# Nanobody recognition of bacterial ferritin

Target, bacterial ferritin: MPSERFVDALNDQIAREFAAAQQYTAIGAWYESQTLPRLAEFFNEQAEEERGHARKMIQYLLDTGAPVRIGAVPAPRCDFADHVEPIRTGLEQERQNTVEISKLFEIARETRDHASEVFMHWFITEQVEEERVMGDLLQVAERVRDFPMMLEEFLAREGDKLRDE

Starting nanobody, numbered sequentially along the chain: QVQLQESGGGLVQPGGSLTLSCAASGYIGSIFFEGWFRQAPGKENEGVAAIAIGSGFTTYADSVKGRFTISRDNAKDTVYLRMNSLKPEDTAIYYCASVTIDGPPVRVFDYWGQGTQVTVSS

Predicted complex (target, then binder):
Amino acid sequence: MPSERFVDALNDQIAREFAAAQQYTAIGAWYESQTLPRLAEFFNEQAEEERGHARKMIQYLLDTGAPVRIGAVPAPRCDFADHVEPIRTGLEQERQNTVEISKLFEIARETRDHASEVFMHWFITEQVEEERVMGDLLQVAERVRDFPMMLEEFLAREGDKLRDE
Amino acid sequence: QVQLQESGGGLVQPGGSLTLSCAASGYIGSIFFEGWFRQAPGKENEGVAAIAIGSGFTTYADSVKGRFTISRDNAKDTVYLRMNSLKPEDTAIYYCASVTIDGPPVRVFDYWGQGTQVTVSS
């Protein structure tokens, strides 16, 4: 069974996953307000993915008989200076989340909790993909900064390749 | 590599028209879009118009909408900027640029022409 350390840390991580979903929801709403609908859709989909991560962690606690605690989340950032800044915000968030996921893996390893270590492998692999996708989007956004509609065109034509595994 | 050559700049009176051309040569198969940028004396470089390769999608800076038209002749690999109703504020060096996107992981490259002067004055 998971240690009290791991259960406490995973419950804290559930709140961080919901906070990430709130941030991506705010970014999606901001892009919609700027009439950039493909960027809005991209970030609304990212928000749903983060909610899925939280649900996966909740289910793991339930499956192991551990307590679930749904904590408060901070208000996300809702205002941005330009159309590139929300993507940069998303990349920083993914990088910070990678650090926290690594801490959970370390707790499982230090407590000799093989099941939780295996459970965390999925999230470690997921974070590699999340950072790559957001980083790739940022790189395109920076180069087409003068033409926001070209970033929308990029997503229309190449968005599936961006997320392709 | 991609090479870009602009032509068609010159002196014109306010209200006049010019058409700029940008011929592309070299390795052009990965170009995502081509566009025009301009730099007026003492000002930052700014995007003017762009056209996506393949789809033909076009976009314009607000300052030139309705006056400028970007188009592409795919057989000649040449992009045109038709400028109508020219104003003194349009005076600048106009640069053609192309952007290529490769990957994943994404790598973005841009190539620039040497520029052509457009002067709008009476």

All structures and binding effects described here are predicted by computation, not measured.

## 1. Position 32

The first candidate swaps F to I at position 32 in the nanobody's CDR1, where the ring rests on the target's E153, F154 and R157. The calculation strongly disfavors it, so the starting design remains the parent. I32 only grazes F154, the pose shifts, and binder I101 loses its target contacts. A shorter, branched side chain probably cannot cover the surface the ring spans.

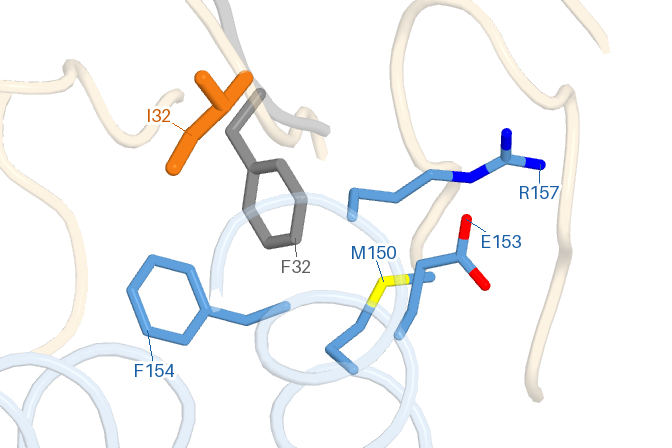
F to I at position 32 beside target M150, E153, F154 and R157, with the old side chain gray, the new one orange and target residues blue. Each close-up shows one of several predicted models, with close polar atoms joined by dashes; the text counts only contacts that most of the models share.

## 2. Position 101

In CDR3, I to V at position 101 trims a side chain lying against target V140 and F154. The prediction is essentially level, and the parent stays. V101 keeps F154 but no longer reaches V140. New contacts elsewhere, including binder F32 with target M150, may offset that loss.

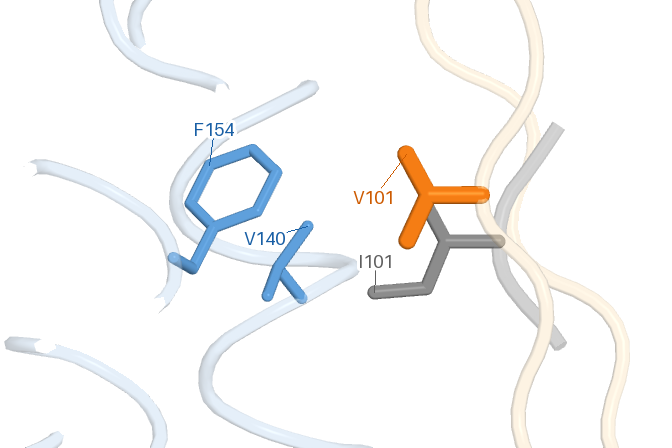
I to V at position 101, with target V140 and F154.

## 3. Positions 50 and 53

Two CDR2 swaps come together: A to F at position 50 and I to T at position 53. A50 sits against target F147 and M150, while the I53 backbone hydrogen-bonds to target R157. The candidate comes out far behind in the prediction and is dropped. No reliable pose emerges. Crowding by a ring where only a methyl group sat is plausible, but neither swap is tested alone.

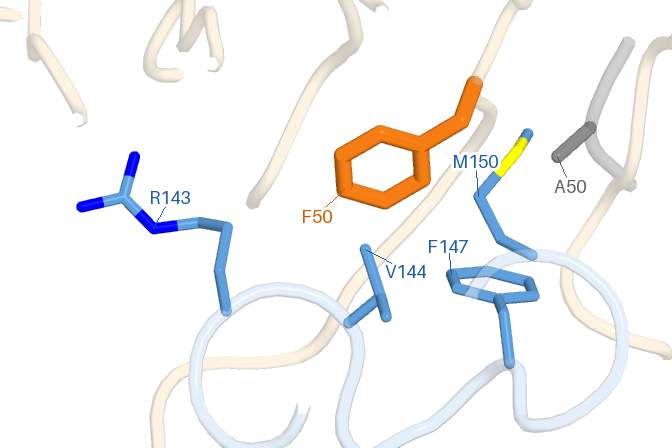
A to F at position 50, with target R143, V144, F147 and M150.

## 4. Positions 32 and 33

This candidate combines F to I at position 32 with F to I at position 33. The first ring touches target E153, F154 and R157; the second, V144, F147 and M150. The pair is predicted to diminish binding sharply, and the parent stands. The binder's placement is too uncertain to read contacts from. Since the swap at 32 is already costly alone, this says little about 33.

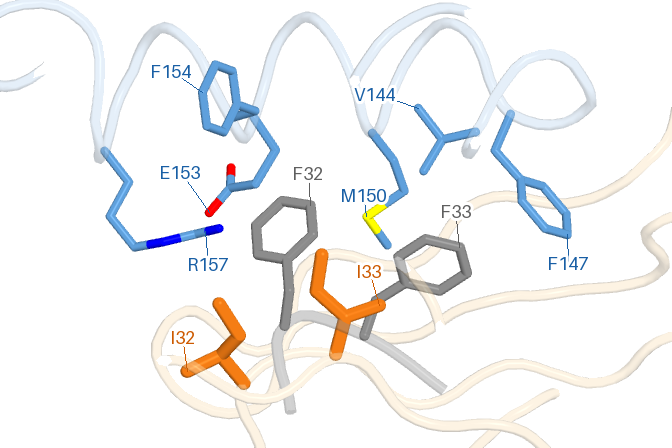
F to I at positions 32 and 33, with target V144, F147, M150, E153, F154 and R157.

## 5. Positions 108 and 110

CDR3 receives V to A at position 108 and D to R at position 110. V108 touches target Q139, V140 and R143, and D110 forms a salt bridge with R143. The calculation favors this candidate, which becomes the parent.

A108 loses V140 but preserves the backbone hydrogen bonds to Q139 and R143. R110 lies along R143, hydrogen-bonds to its backbone and forms a salt bridge with target D146, which loses its bond to binder G47. Arginine's reach and charge may explain the gain, although the two swaps are not separated.

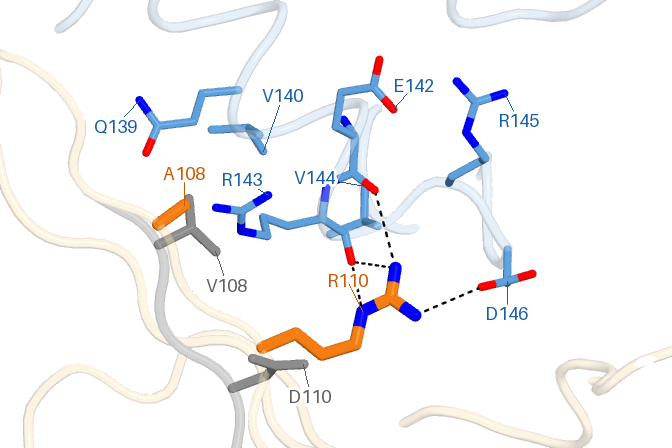
V to A at position 108 and D to R at position 110, with target Q139, V140, R143 and D146.

## 6. Positions 51 and 109

The swaps are I to D at position 51 in CDR2 and F to N at position 109 in CDR3. The old residues only brush target M150 and R143, respectively. Predicted binding hardly changes, and the parent is kept. Both replacements remain marginal to the interface, which likely explains why such different chemistry matters so little.

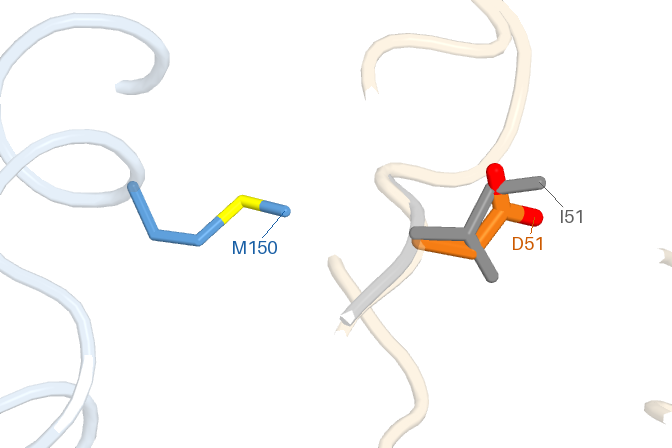
I to D at position 51, with target M150.

## 7. Positions 59 and 110

Here T to I at position 59 in CDR2 accompanies R to N at position 110. T59 contacts target F147 and M150, while R110 engages R143 and D146. The candidate falls behind in the prediction and is set aside. I59 adds a contact with M149. N110 still hydrogen-bonds to R143, but being neutral it cannot keep the D146 salt bridge. That loss is a likely cause, though I59 may contribute.

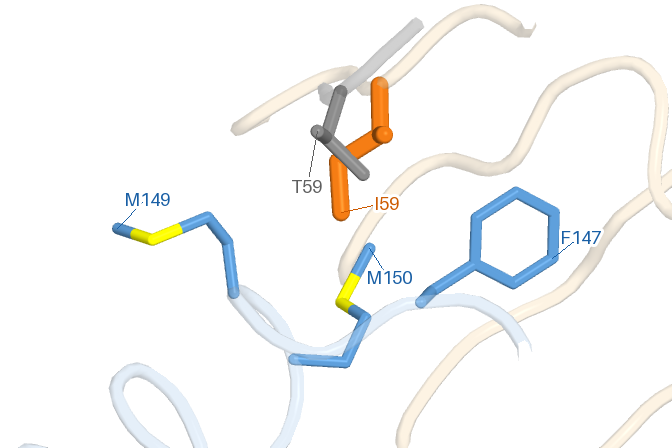
T to I at position 59, with target F147, M149 and M150.

## 8. Position 54

G to K at position 54 adds a long, charged side chain to CDR2, where glycine scarcely meets target R157. The swap is predicted to boost binding and is carried forward. K54 itself finds no stable partner. Instead, binder I101 gains a backbone hydrogen bond to target K161, and P104 and V106 settle against that lysine, while the I53 bond to R157 disappears. The benefit seems indirect, and local contacts do not explain it.

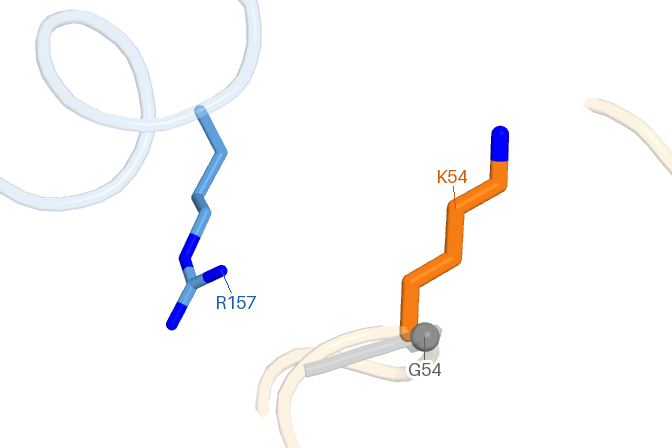
G to K at position 54, with target R157.

## 9. Position 106

V to I at position 106 enlarges a CDR3 residue that touches target D136 and K161 and hydrogen-bonds through its backbone to D136 and Q139. The calculation has no real preference, so valine stays. I106 reproduces all these contacts, suggesting that the extra carbon fits but adds little.

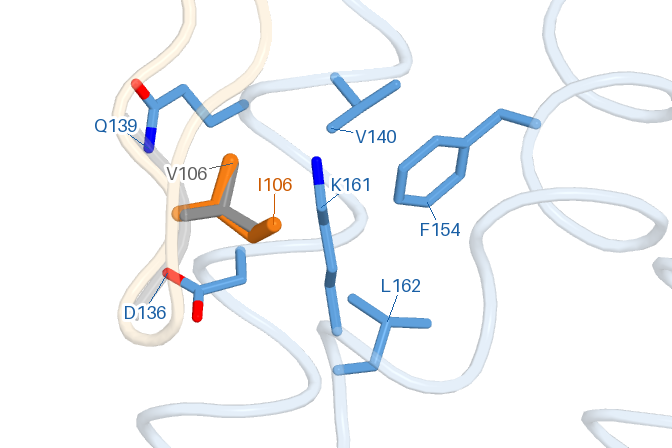
V to I at position 106, with target D136, Q139 and K161.

## 10. Position 101

The next swap is I to F at position 101. In this parent, I101 touches target V140 and F154, and its backbone bonds to K161. The ring is disfavored by the calculation and is not kept. F101 retains both hydrophobic partners but loses the hydrogen bond, and binder P104 leaves K161 too. Given the earlier tolerance of valine, the site appears to suit compact aliphatic groups.

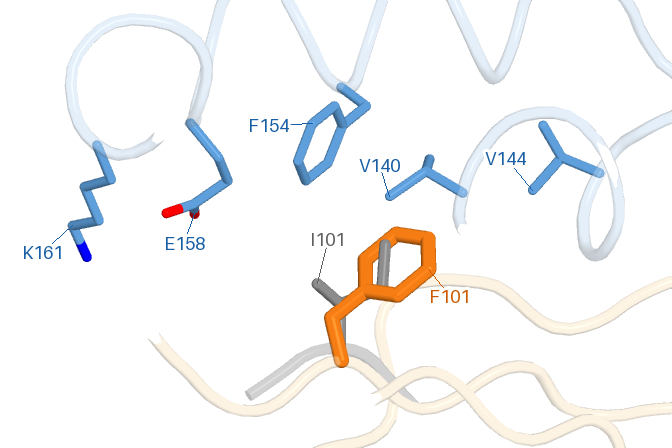
I to F at position 101, with target V140, F154 and K161.

## 11. Positions 33 and 106

F to I at position 33 is paired with V to G at position 106. F33 covers target V144, F147 and M150, while V106 engages D136, Q139 and K161. Predicted binding drops steeply, leaving the parent in place. I33 loses F147, and G106 keeps no lasting contact, even through its backbone. Glycine's flexibility may loosen CDR3, but with two regions disturbed, the cost cannot be divided.

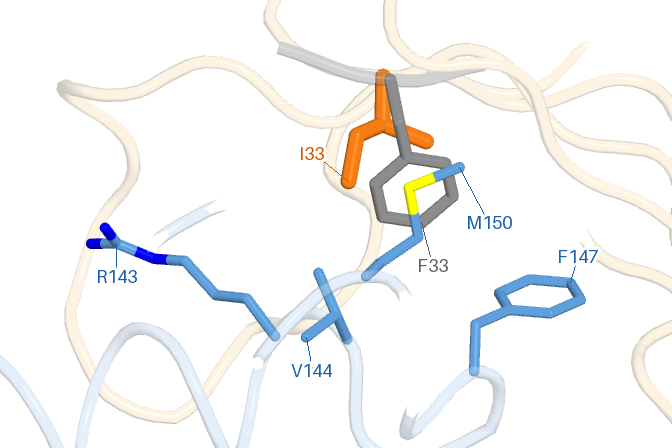
F to I at position 33, with target V144, F147 and M150.

## 12. Positions 57 and 103

This candidate carries F to K at position 57 in CDR2 and G to W at position 103 in CDR3. F57 lies across target M149, M150 and E153; G103 just skims K161. It comes out behind in the prediction and is discarded. K57 forms a salt bridge with E153 but abandons both methionines. W103 reaches F154, K161 and L162, while binder I101 loses its K161 bond. The new contacts apparently fail to repay what is lost.

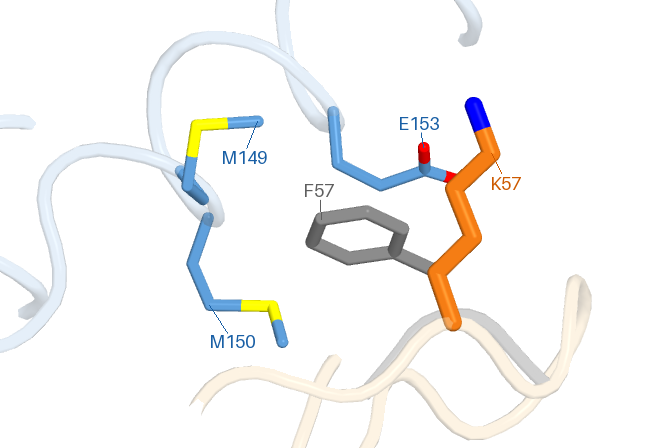
F to K at position 57, with target M149, M150 and E153.

## 13. Positions 57 and 102

F to D at position 57 replaces the same ring on target M149, M150 and E153. With it comes D to Y at position 102, a CDR3 residue in faint contact with target K161. The calculation disfavors the pair, and the parent continues. D57 puts a negative charge near E153, and Y102 finds no consistent partner. Both charges tried at 57 forfeit the methionine contacts, a plausible shared cause, although each comes with another swap.

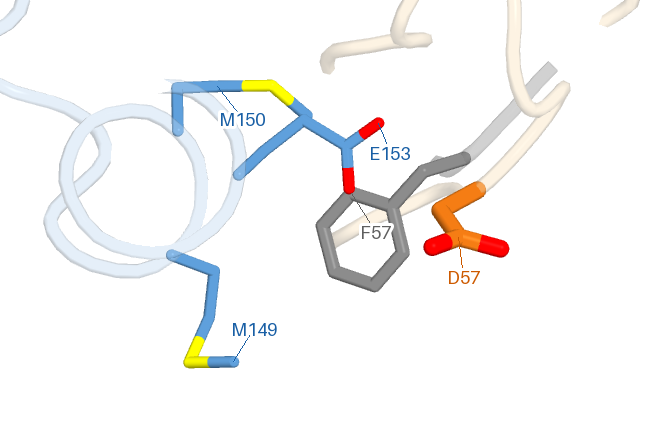
F to D at position 57, with target M149, M150 and E153.

## 14. Positions 51 and 109

I to L at position 51 and F to L at position 109 alter residues that only graze target M150 and R143. The candidate roughly ties in the prediction and is not adopted. Both leucines stay peripheral. As with the polar pair, these positions seem to contribute little to recognition.

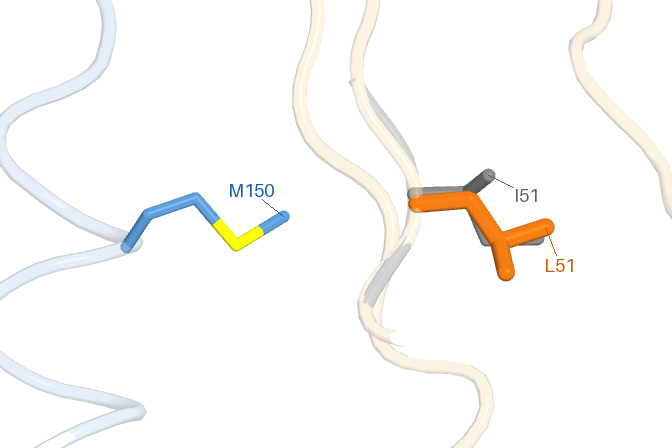
I to L at position 51, with target M150.

## 15. Positions 99 and 103

CDR3 takes V to P at position 99 and G to Y at position 103. V99 rests on target R143, and G103 lightly meets K161. The combination is predicted to diminish binding greatly, so the parent remains. P99 keeps R143 and Y103 contacts D136, but binder I101 and P104 both lose K161. Proline's rigidity, tyrosine's bulk or both may reshape the loop.

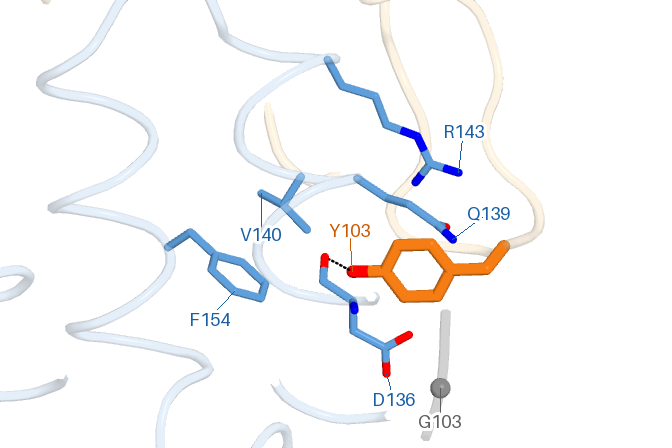
G to Y at position 103, with the old binder laid onto the new pose and target D136, Q139, V140, R143 and F154 drawn.

## 16. Positions 33 and 107

F to M at position 33 joins R to D at position 107 in CDR3. F33 contacts target V144, F147 and M150, whereas R107 hardly touches Q139. This candidate comes out ahead in the prediction and becomes the parent.

M33 keeps all three partners, including the F147 that isoleucine missed, and binder F32 and V99 gain V144. Flexible methionine may let its neighbors fit more closely. D107 remains peripheral, but the charge reversal could matter near this arginine-rich surface, so the credit is unresolved.

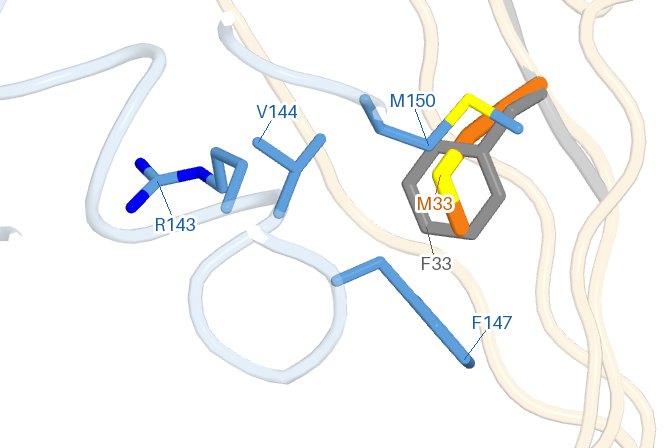
F to M at position 33, with target V144, F147 and M150.

## 17. Position 54

K to R at position 54 exchanges a residue that, in this parent, lies near the like charge of target K161. Predicted binding is about the same, and lysine is retained. R54 sits near K161 too, so the swap probably leaves the local electrostatics much as they were.

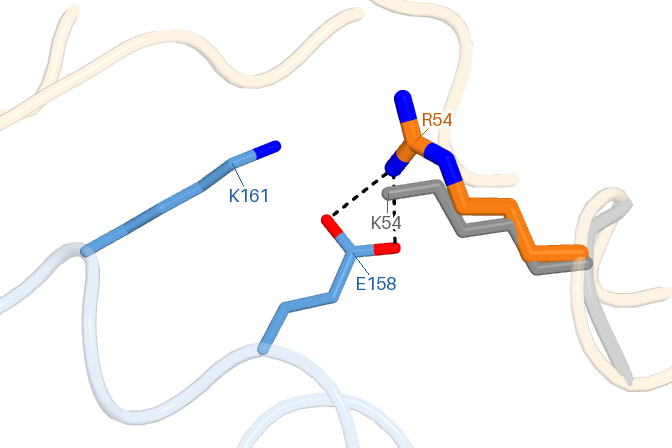
K to R at position 54, with target E158 and K161.

## What the predictions favor

The best design is candidate 16, which comes out far ahead of the start in the prediction and has a confidently modelled interface. It carries F to M at position 33, G to K at 54, R to D at 107, V to A at 108 and D to R at 110.

Final nanobody: QVQLQESGGGLVQPGGSLTLSCAASGYIGSIFMEGWFRQAPGKENEGVAAIAIKSGFTTYADSVKGRFTISRDNAKDTVYLRMNSLKPEDTAIYYCASVTIDGPPVDAFRYWGQGTQVTVSS

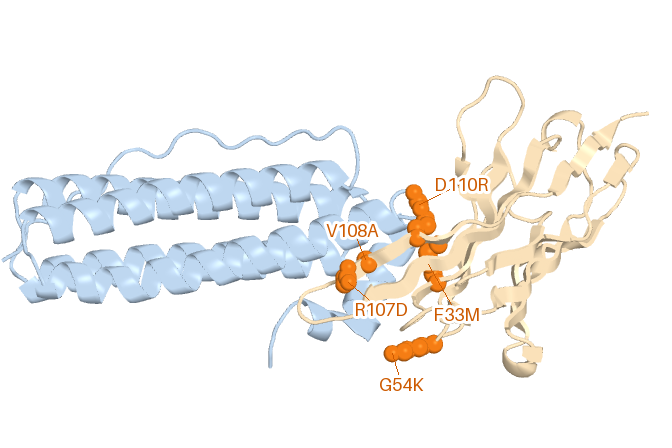
The final complex, with the target pale blue, the binder pale orange and side chains that differ from the start as orange spheres.

The predictions favor hydrophobic coverage of target V144, F147, M149, M150 and F154. On the binder, that means aromatic rings at 32 and 57, methionine or phenylalanine at 33, and probably a small residue at 50. Framework F37 and CDR2 T59 also cover F147, while S55 hydrogen-bonds to target E153.

In CDR3, they favor isoleucine or valine at 101 and 106, with backbone hydrogen bonds from 101, 106 and 108 to target D136, Q139, R143 and K161. Alanine suffices at 108, alongside an arginine at 110 that reaches target D146. Lysine at 54 is favored over glycine, apparently indirectly, and arginine does about as well. Positions 51 and 109 tolerate varied chemistry.

The clearest swaps to avoid are isoleucine at 32 and phenylalanine at 101, each disfavored on its own. Evidence from paired swaps also cautions against isoleucine at 33, bulk at 50 or 103, charge at 57, proline at 99, glycine at 106 and asparagine at 110.